# Substitutions in a minibinder against the fluoride channel FluC

The target was the fluoride-specific ion channel FluC from Cyanobacteriota.

Target sequence: MEASDFLPVWIVLGAIPGALSRYYLTLICTQRLDGNFPYGTFLINLTGAFLMGFSATVLQKMSAEQWLSGFTTIGFLGAYTTFSTYALDFSNLLKLGNYKQALLYGLGSPTGGFLAVEMGIALAQHL

Starting binder: NHELRRAVRLEETAARSYDNMVRIRHAGSPEERERAVQGIVDLVLDPYADPAVAFEMLMMMVLAEPSSFDEAVETLGRVLRRH

All structures and binding effects described here were inferred by computation, not observed in experiments.

## Mutant 1: E11V

Compared with the starting binder, E11V was predicted to bind worse. In the binder's helix 1, E11 had hydrogen-bonded to target T82 and S84 and to the backbone of F83 and S84. Valine's side chain cannot make such bonds, which may explain why the mutant could not be placed reliably. The starting binder remained the working design.

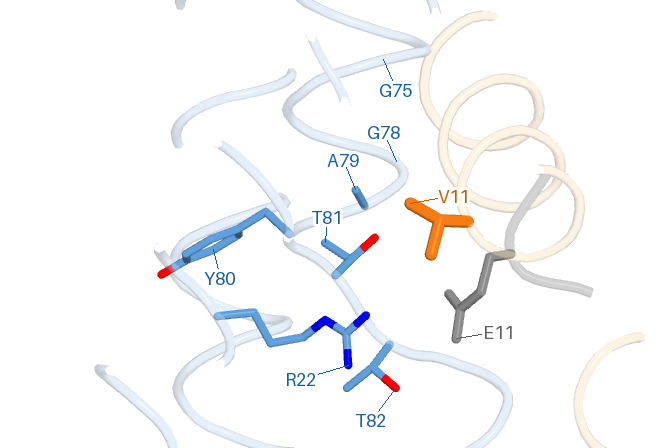
E11V laid onto the earlier design's pose, with the old side chain gray, the new one orange and target residues, including R22, T81 and T82, blue. The close-ups each come from a single predicted structure, whose polar contacts are dashed; the text follows the consensus of the predictions, so the two can differ.

## Mutant 2: L10G and M21Y

With L10G and M21Y, the binder was predicted to grip the target worse. In helix 1, L10 had rested on target S84, and M21 on target V117. Glycine may have loosened the helix, or tyrosine crowded the interface, but the modelled complex was too uncertain to tell. Neither was kept.

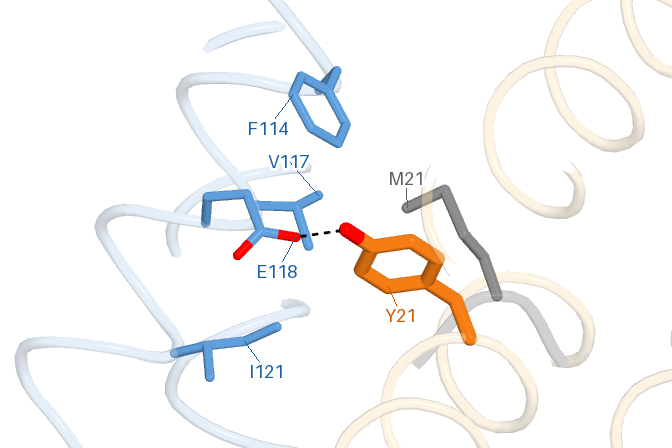
M21Y with target F114, V117, E118 and I121.

## Mutant 3: L63K

Were the binder to take on L63K, the predicted result would be weaker binding. L63, in helix 3, had packed against target F114, and a charged lysine was probably a poorer partner for that hydrophobic patch. No dependable binding geometry emerged, and leucine stayed.

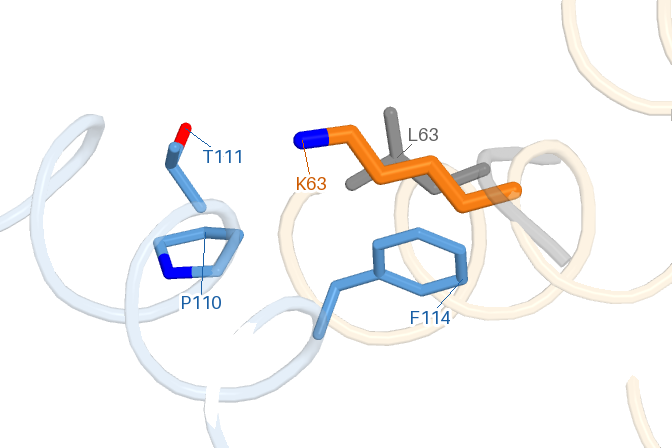
L63K with target P110, T111 and F114.

## Mutant 4: H26R and D50W

Due to H26R and D50W, the modelled interaction was greatly reinforced. In helix 1, H26 had hydrogen-bonded to target T57 and touched Q60. The longer arginine instead bonded to Q60 and lay against target T57 and I121. In a binder loop, W50 met target A87 as aspartate had, but offered a broad, uncharged surface.

Elsewhere, binder E11 gained a salt bridge with target R22 while losing its bonds to the target backbone, and binder T13 and A14 reached target F83 and T81, respectively. Neither substitution could be credited alone, and both entered the working design.

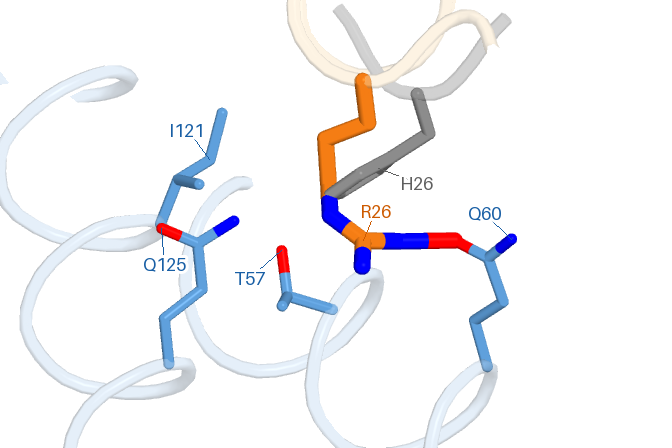
H26R with target T57, Q60, I121 and Q125.

## Mutant 5: E56F

Against the new working design, E56F came out far worse in predicted binding. In helix 3, E56 had sat among target F83, Y86, S109 and P110, hydrogen-bonding to Y86 and S109. Phenylalanine offered those hydroxyls no comparable partner, a plausible cause, although the mutant's placement was uncertain. It was dropped.

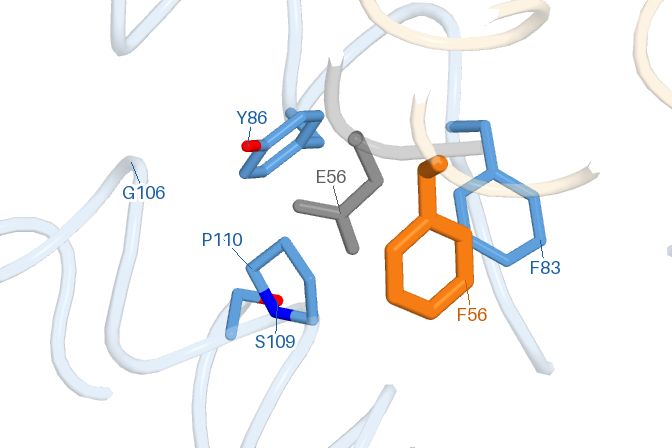
E56F with target F83, Y86, S109 and P110.

## Mutant 6: Y18F and M21L

With Y18F and M21L, the binder's computed grip was far weaker. In helix 1, Y18 had contacted target A49, M52, T81 and V117, while M21 lay on target F114 and V117. Losing tyrosine's hydroxyl or methionine's flexible reach could have mattered, but the pair gave no trustworthy structure, and both were discarded.

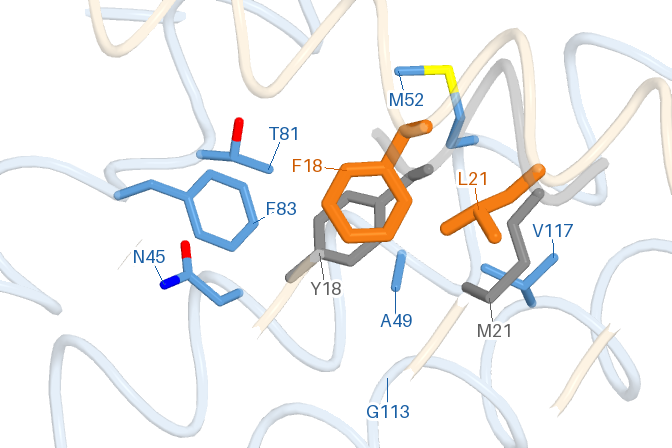
Y18F and M21L with target residues including N45, A49, M52, T81 and V117.

## Mutant 7: Y18I

Were the binder to adopt Y18I, a large loss of binding would be expected. Short, branched isoleucine probably could not span the surface that tyrosine had covered between target M52, T81 and V117, so hydrophobicity alone seemed insufficient. The mutant had no convincing placement, and Y18 stayed.

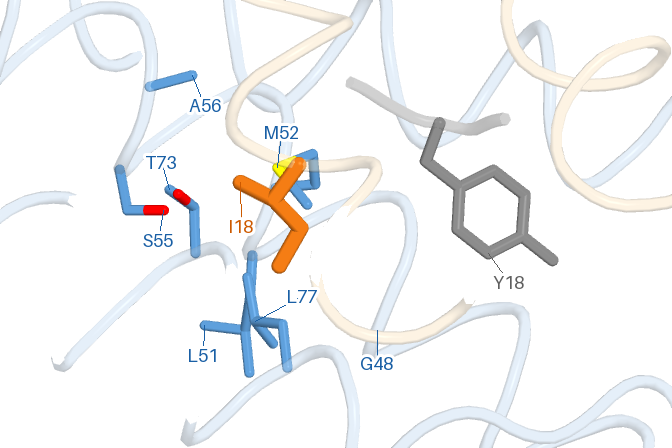
Y18I laid onto the earlier design's pose, with target residues including M52, A56, T73 and L77.

## Mutant 8: R26I and E56A

Due to R26I and E56A, the predicted interaction was severely undermined. The pair removed hydrogen-bonding groups from both contacting helices: binder R26 had bonded to target Q60, and binder E56 to target Y86 and S109. Either loss might explain the poorly defined complex. Neither substitution was retained.

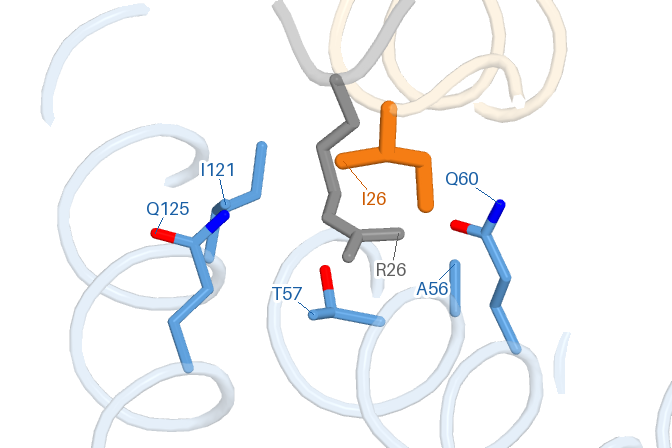
R26I with target A56, T57, Q60, I121 and Q125.

## Mutant 9: R26A

Relative to the working design, R26A was predicted to bind far worse. Alanine was presumably too short to reach target T57, Q60 and I121, though its position could not be established. This single substitution indicated that the working design depended on its arginine, which stayed.

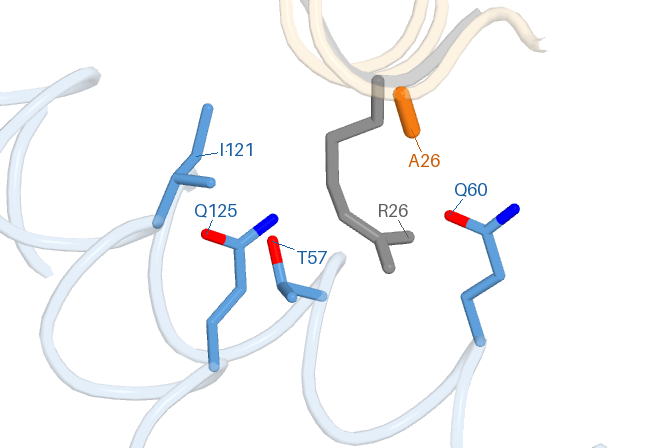
R26A with target T57, Q60, I121 and Q125.

## Mutant 10: W50F

With W50F, the binder was expected to grip the target about as well as before. Phenylalanine rested on target A87 just as tryptophan had, suggesting that this loop position needed neither the larger ring system nor its NH group. The working design kept W50.

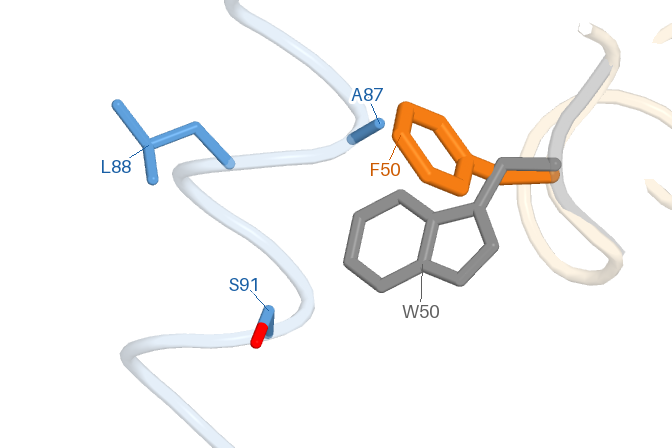
W50F with target A87, L88 and S91.

## Mutant 11: E11N and F55Y

Were the binder to carry E11N and F55Y, the computed result would be weaker binding. N11 preserved the hydrogen bonds to target T82 and S84 but, being neutral, lost the salt bridge with target R22. In helix 3, Y55 left target L107 for G106 and P110, bonding to the G106 backbone. Binder T13 also lost touch with target F83. The missing charge was a possible cause, though not an isolated one, and the pair was set aside.

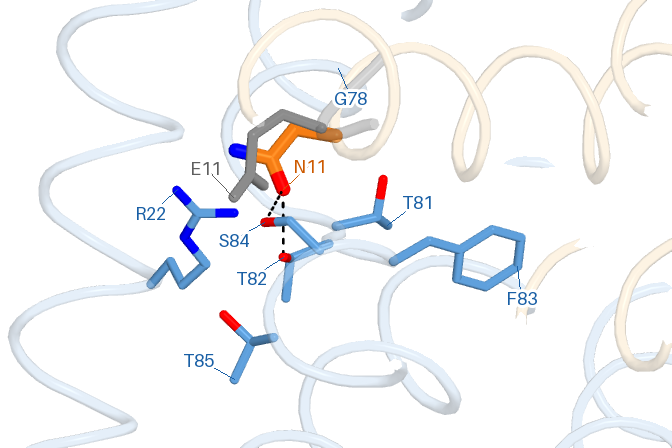
E11N with target residues including R22, T82 and S84.

## Mutant 12: A64Y

Due to A64Y, the modelled interaction was greatly weakened. In helix 3, A64 had touched target F114. Tyrosine added packing against target V117 and E118, with hydrogen bonds to E118 and the backbone of F114 and E118. However, binder M21 lost target F114 and V117, and binder R26 lost target I121. The large ring apparently made its contacts at the expense of helix 1, and alanine stayed.

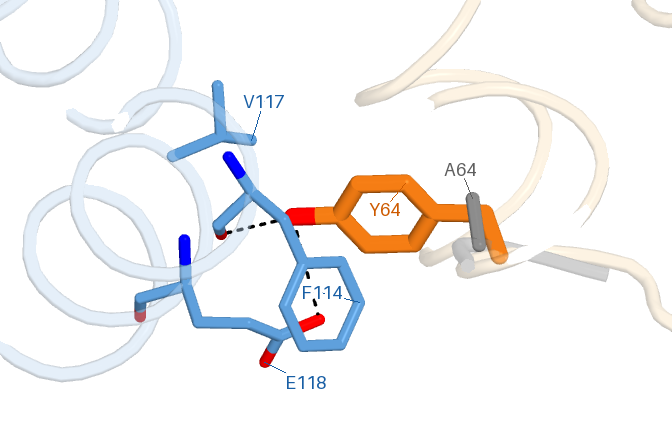
A64Y with target F114, V117 and E118.

## Mutant 13: E11R and D19I

Set against the working design, E11R with D19I was predicted to bind worse. R11 gave up glutamate's bonds to target R22, T82 and S84 and lay against target G78 and A79, perhaps repelled by R22. I19, also in helix 1, touched target M52 as aspartate had. Binder S17 and M60 gained contact with target F83 while binder T13 lost it, and binder A15 parted from target L77. Neither substitution was carried forward.

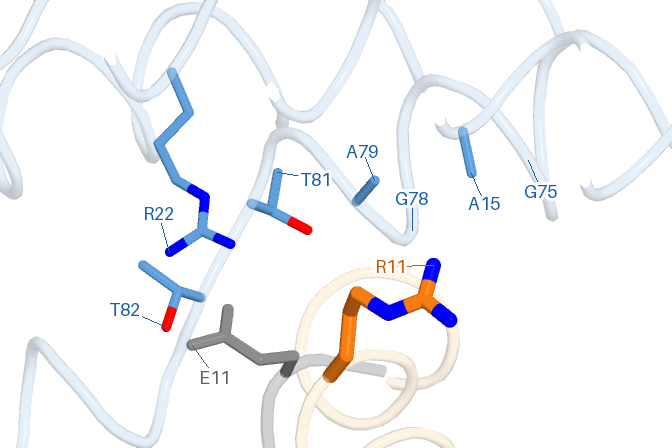
E11R with target residues including R22, G78, A79 and T82.

## Mutant 14: F55V and L63A

With F55V and L63A, the binder's predicted hold was far poorer. Binder F55 had covered target L107, and binder L63 target F114. Shrinking both probably stripped hydrophobic packing from helix 3, although the bound arrangement was unresolved and their separate effects unknown. Both original residues stayed.

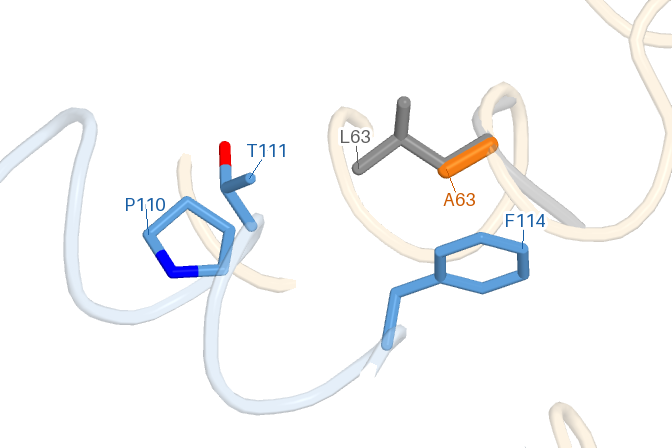
L63A laid onto the earlier design's pose, with target P110, T111 and F114.

## Mutant 15: D19L and A52Y

Were the binder to take on D19L and A52Y, essentially no change in binding would be expected. L19 maintained the contact with target M52. In helix 3, Y52 extended alanine's contact with target F90 to S91 and L94, while binder E11 stopped packing against target T82. The wider footprint brought no evident net benefit, and the working design was unchanged.

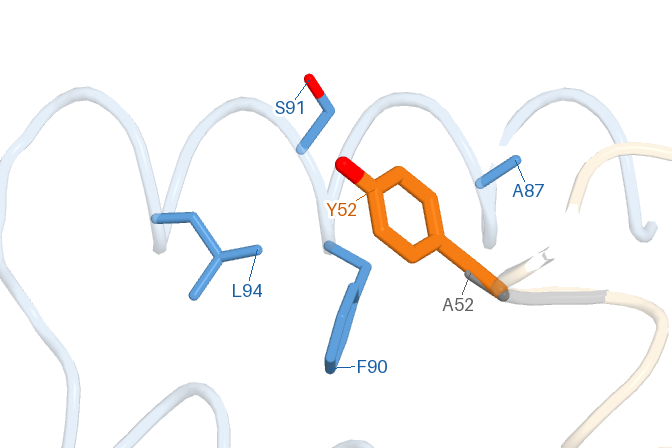
A52Y with target A87, F90, S91 and L94.

## Mutant 16: V22L

Due to V22L, the computed interaction was badly undermined. In helix 1, V22 had fitted between target M52 and I121. Leucine is also hydrophobic but reaches farther, so crowding was a reasonable inference, though no reliable structure supported it. Valine was retained.

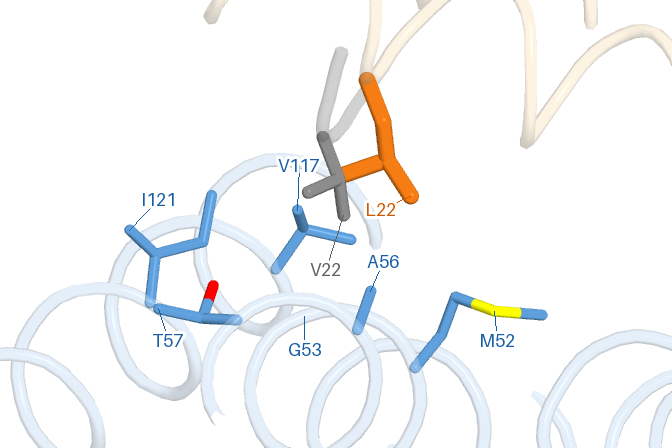
V22L with target residues including M52, A56 and I121.

## Mutant 17: L10Y and R26V

Compared with the working design, L10Y with R26V was far worse in predicted binding. Tyrosine added bulk where binder L10 had met target S84, and valine could not reproduce the bond from binder R26 to target Q60. The complex was ill defined, but R26A suggested that losing arginine could have been enough. The pair was dropped.

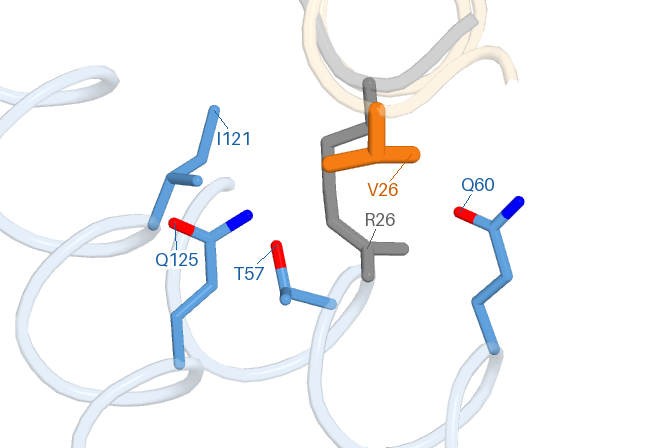
R26V with target T57, Q60, I121 and Q125.

## Mutant 18: E56H

With E56H, the binder was predicted to grip the target better. Histidine preserved the packing against target F83, Y86, S109 and P110 and the hydrogen bond to S109, though not the one to Y86. Binder M60 gained contact with target G113, and binder E11 lost its bond to target T82. Unlike phenylalanine, histidine combined a compact ring with hydrogen bonding, which may have suited this partly polar pocket. H56 joined the working design.

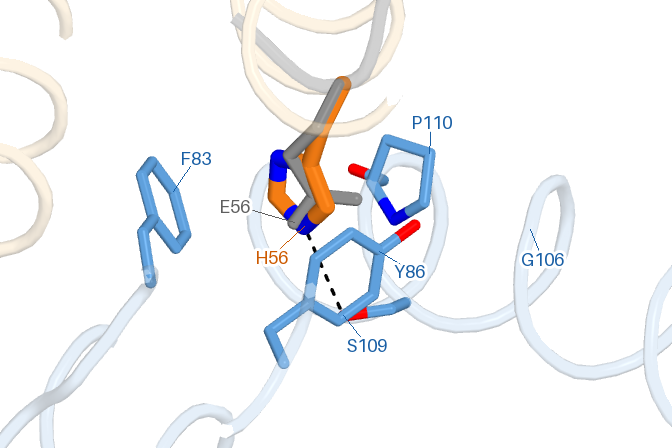
E56H with target F83, Y86, S109 and P110.

## Mutant 19: E12Q

Were the binder to adopt E12Q, the predicted result would be improved binding. In helix 1, E12 had only grazed target I74 and G78, whereas glutamine hydrogen-bonded to the I74 backbone. Its amide can donate a hydrogen bond to a backbone carbonyl, as a charged glutamate cannot, which probably explained the gain. Q12 was kept.

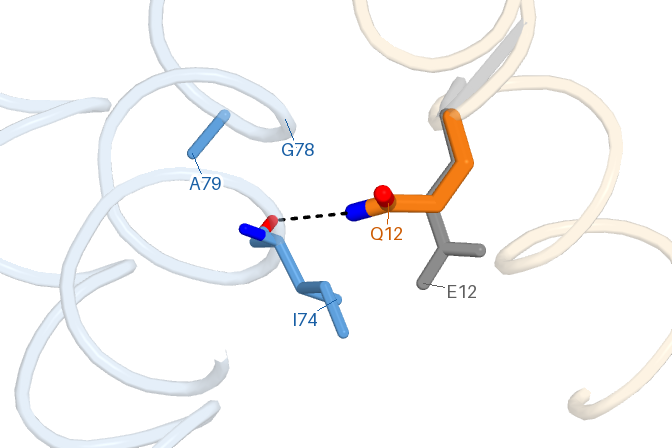
E12Q with target I74, G78 and A79.

## The design with E12Q, H26R, D50W and E56H

The best design of the series carried these four substitutions and was predicted to bind far better than the starting binder, in a confidently modelled complex.

Final sequence: NHELRRAVRLEQTAARSYDNMVRIRRAGSPEERERAVQGIVDLVLDPYAWPAVAFHMLMMMVLAEPSSFDEAVETLGRVLRRH

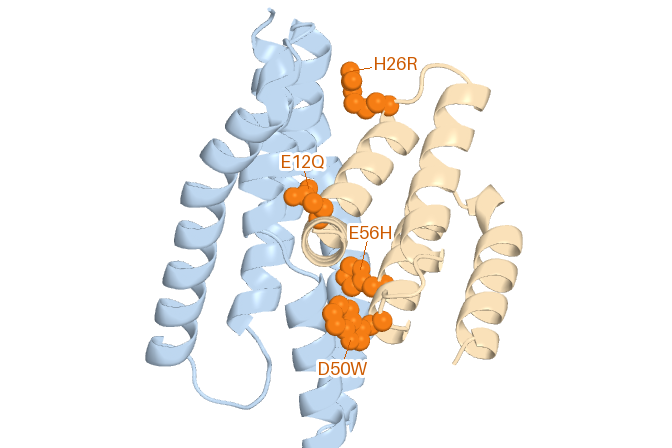
The whole final complex, with the target pale blue, the binder pale orange and the side chains that differ from the start as orange spheres.

## What the predictions favored against FluC

The predictions favored two helices with closely fitted hydrophobic faces. On binder helix 1, Y18 spread over target A49, M52, T81, F83 and V117, while the compact V22 sat among target M52, A56 and I121. On helix 3, F55 covered target L107, while L63 and the small A64 met target F114. Both helices converged on target F83. At binder loop position 50, tryptophan and phenylalanine served about equally against target A87.

Around that packing, the favored polar residues each had a partner. They were glutamate at binder position 11 for target S84, glutamine at 12 for the target I74 backbone, arginine at 26 for target Q60, and histidine at 56 for target S109. Binder R25 formed a salt bridge with target E118 but was never varied.

The predictions argued against valine at binder position 11, isoleucine at 18, extra bulk at 22 or 64, a short side chain at 26, a nonpolar ring at 56 and lysine at 63. They favored side chains that matched the space and polarity of their site without displacing their neighbors' packing.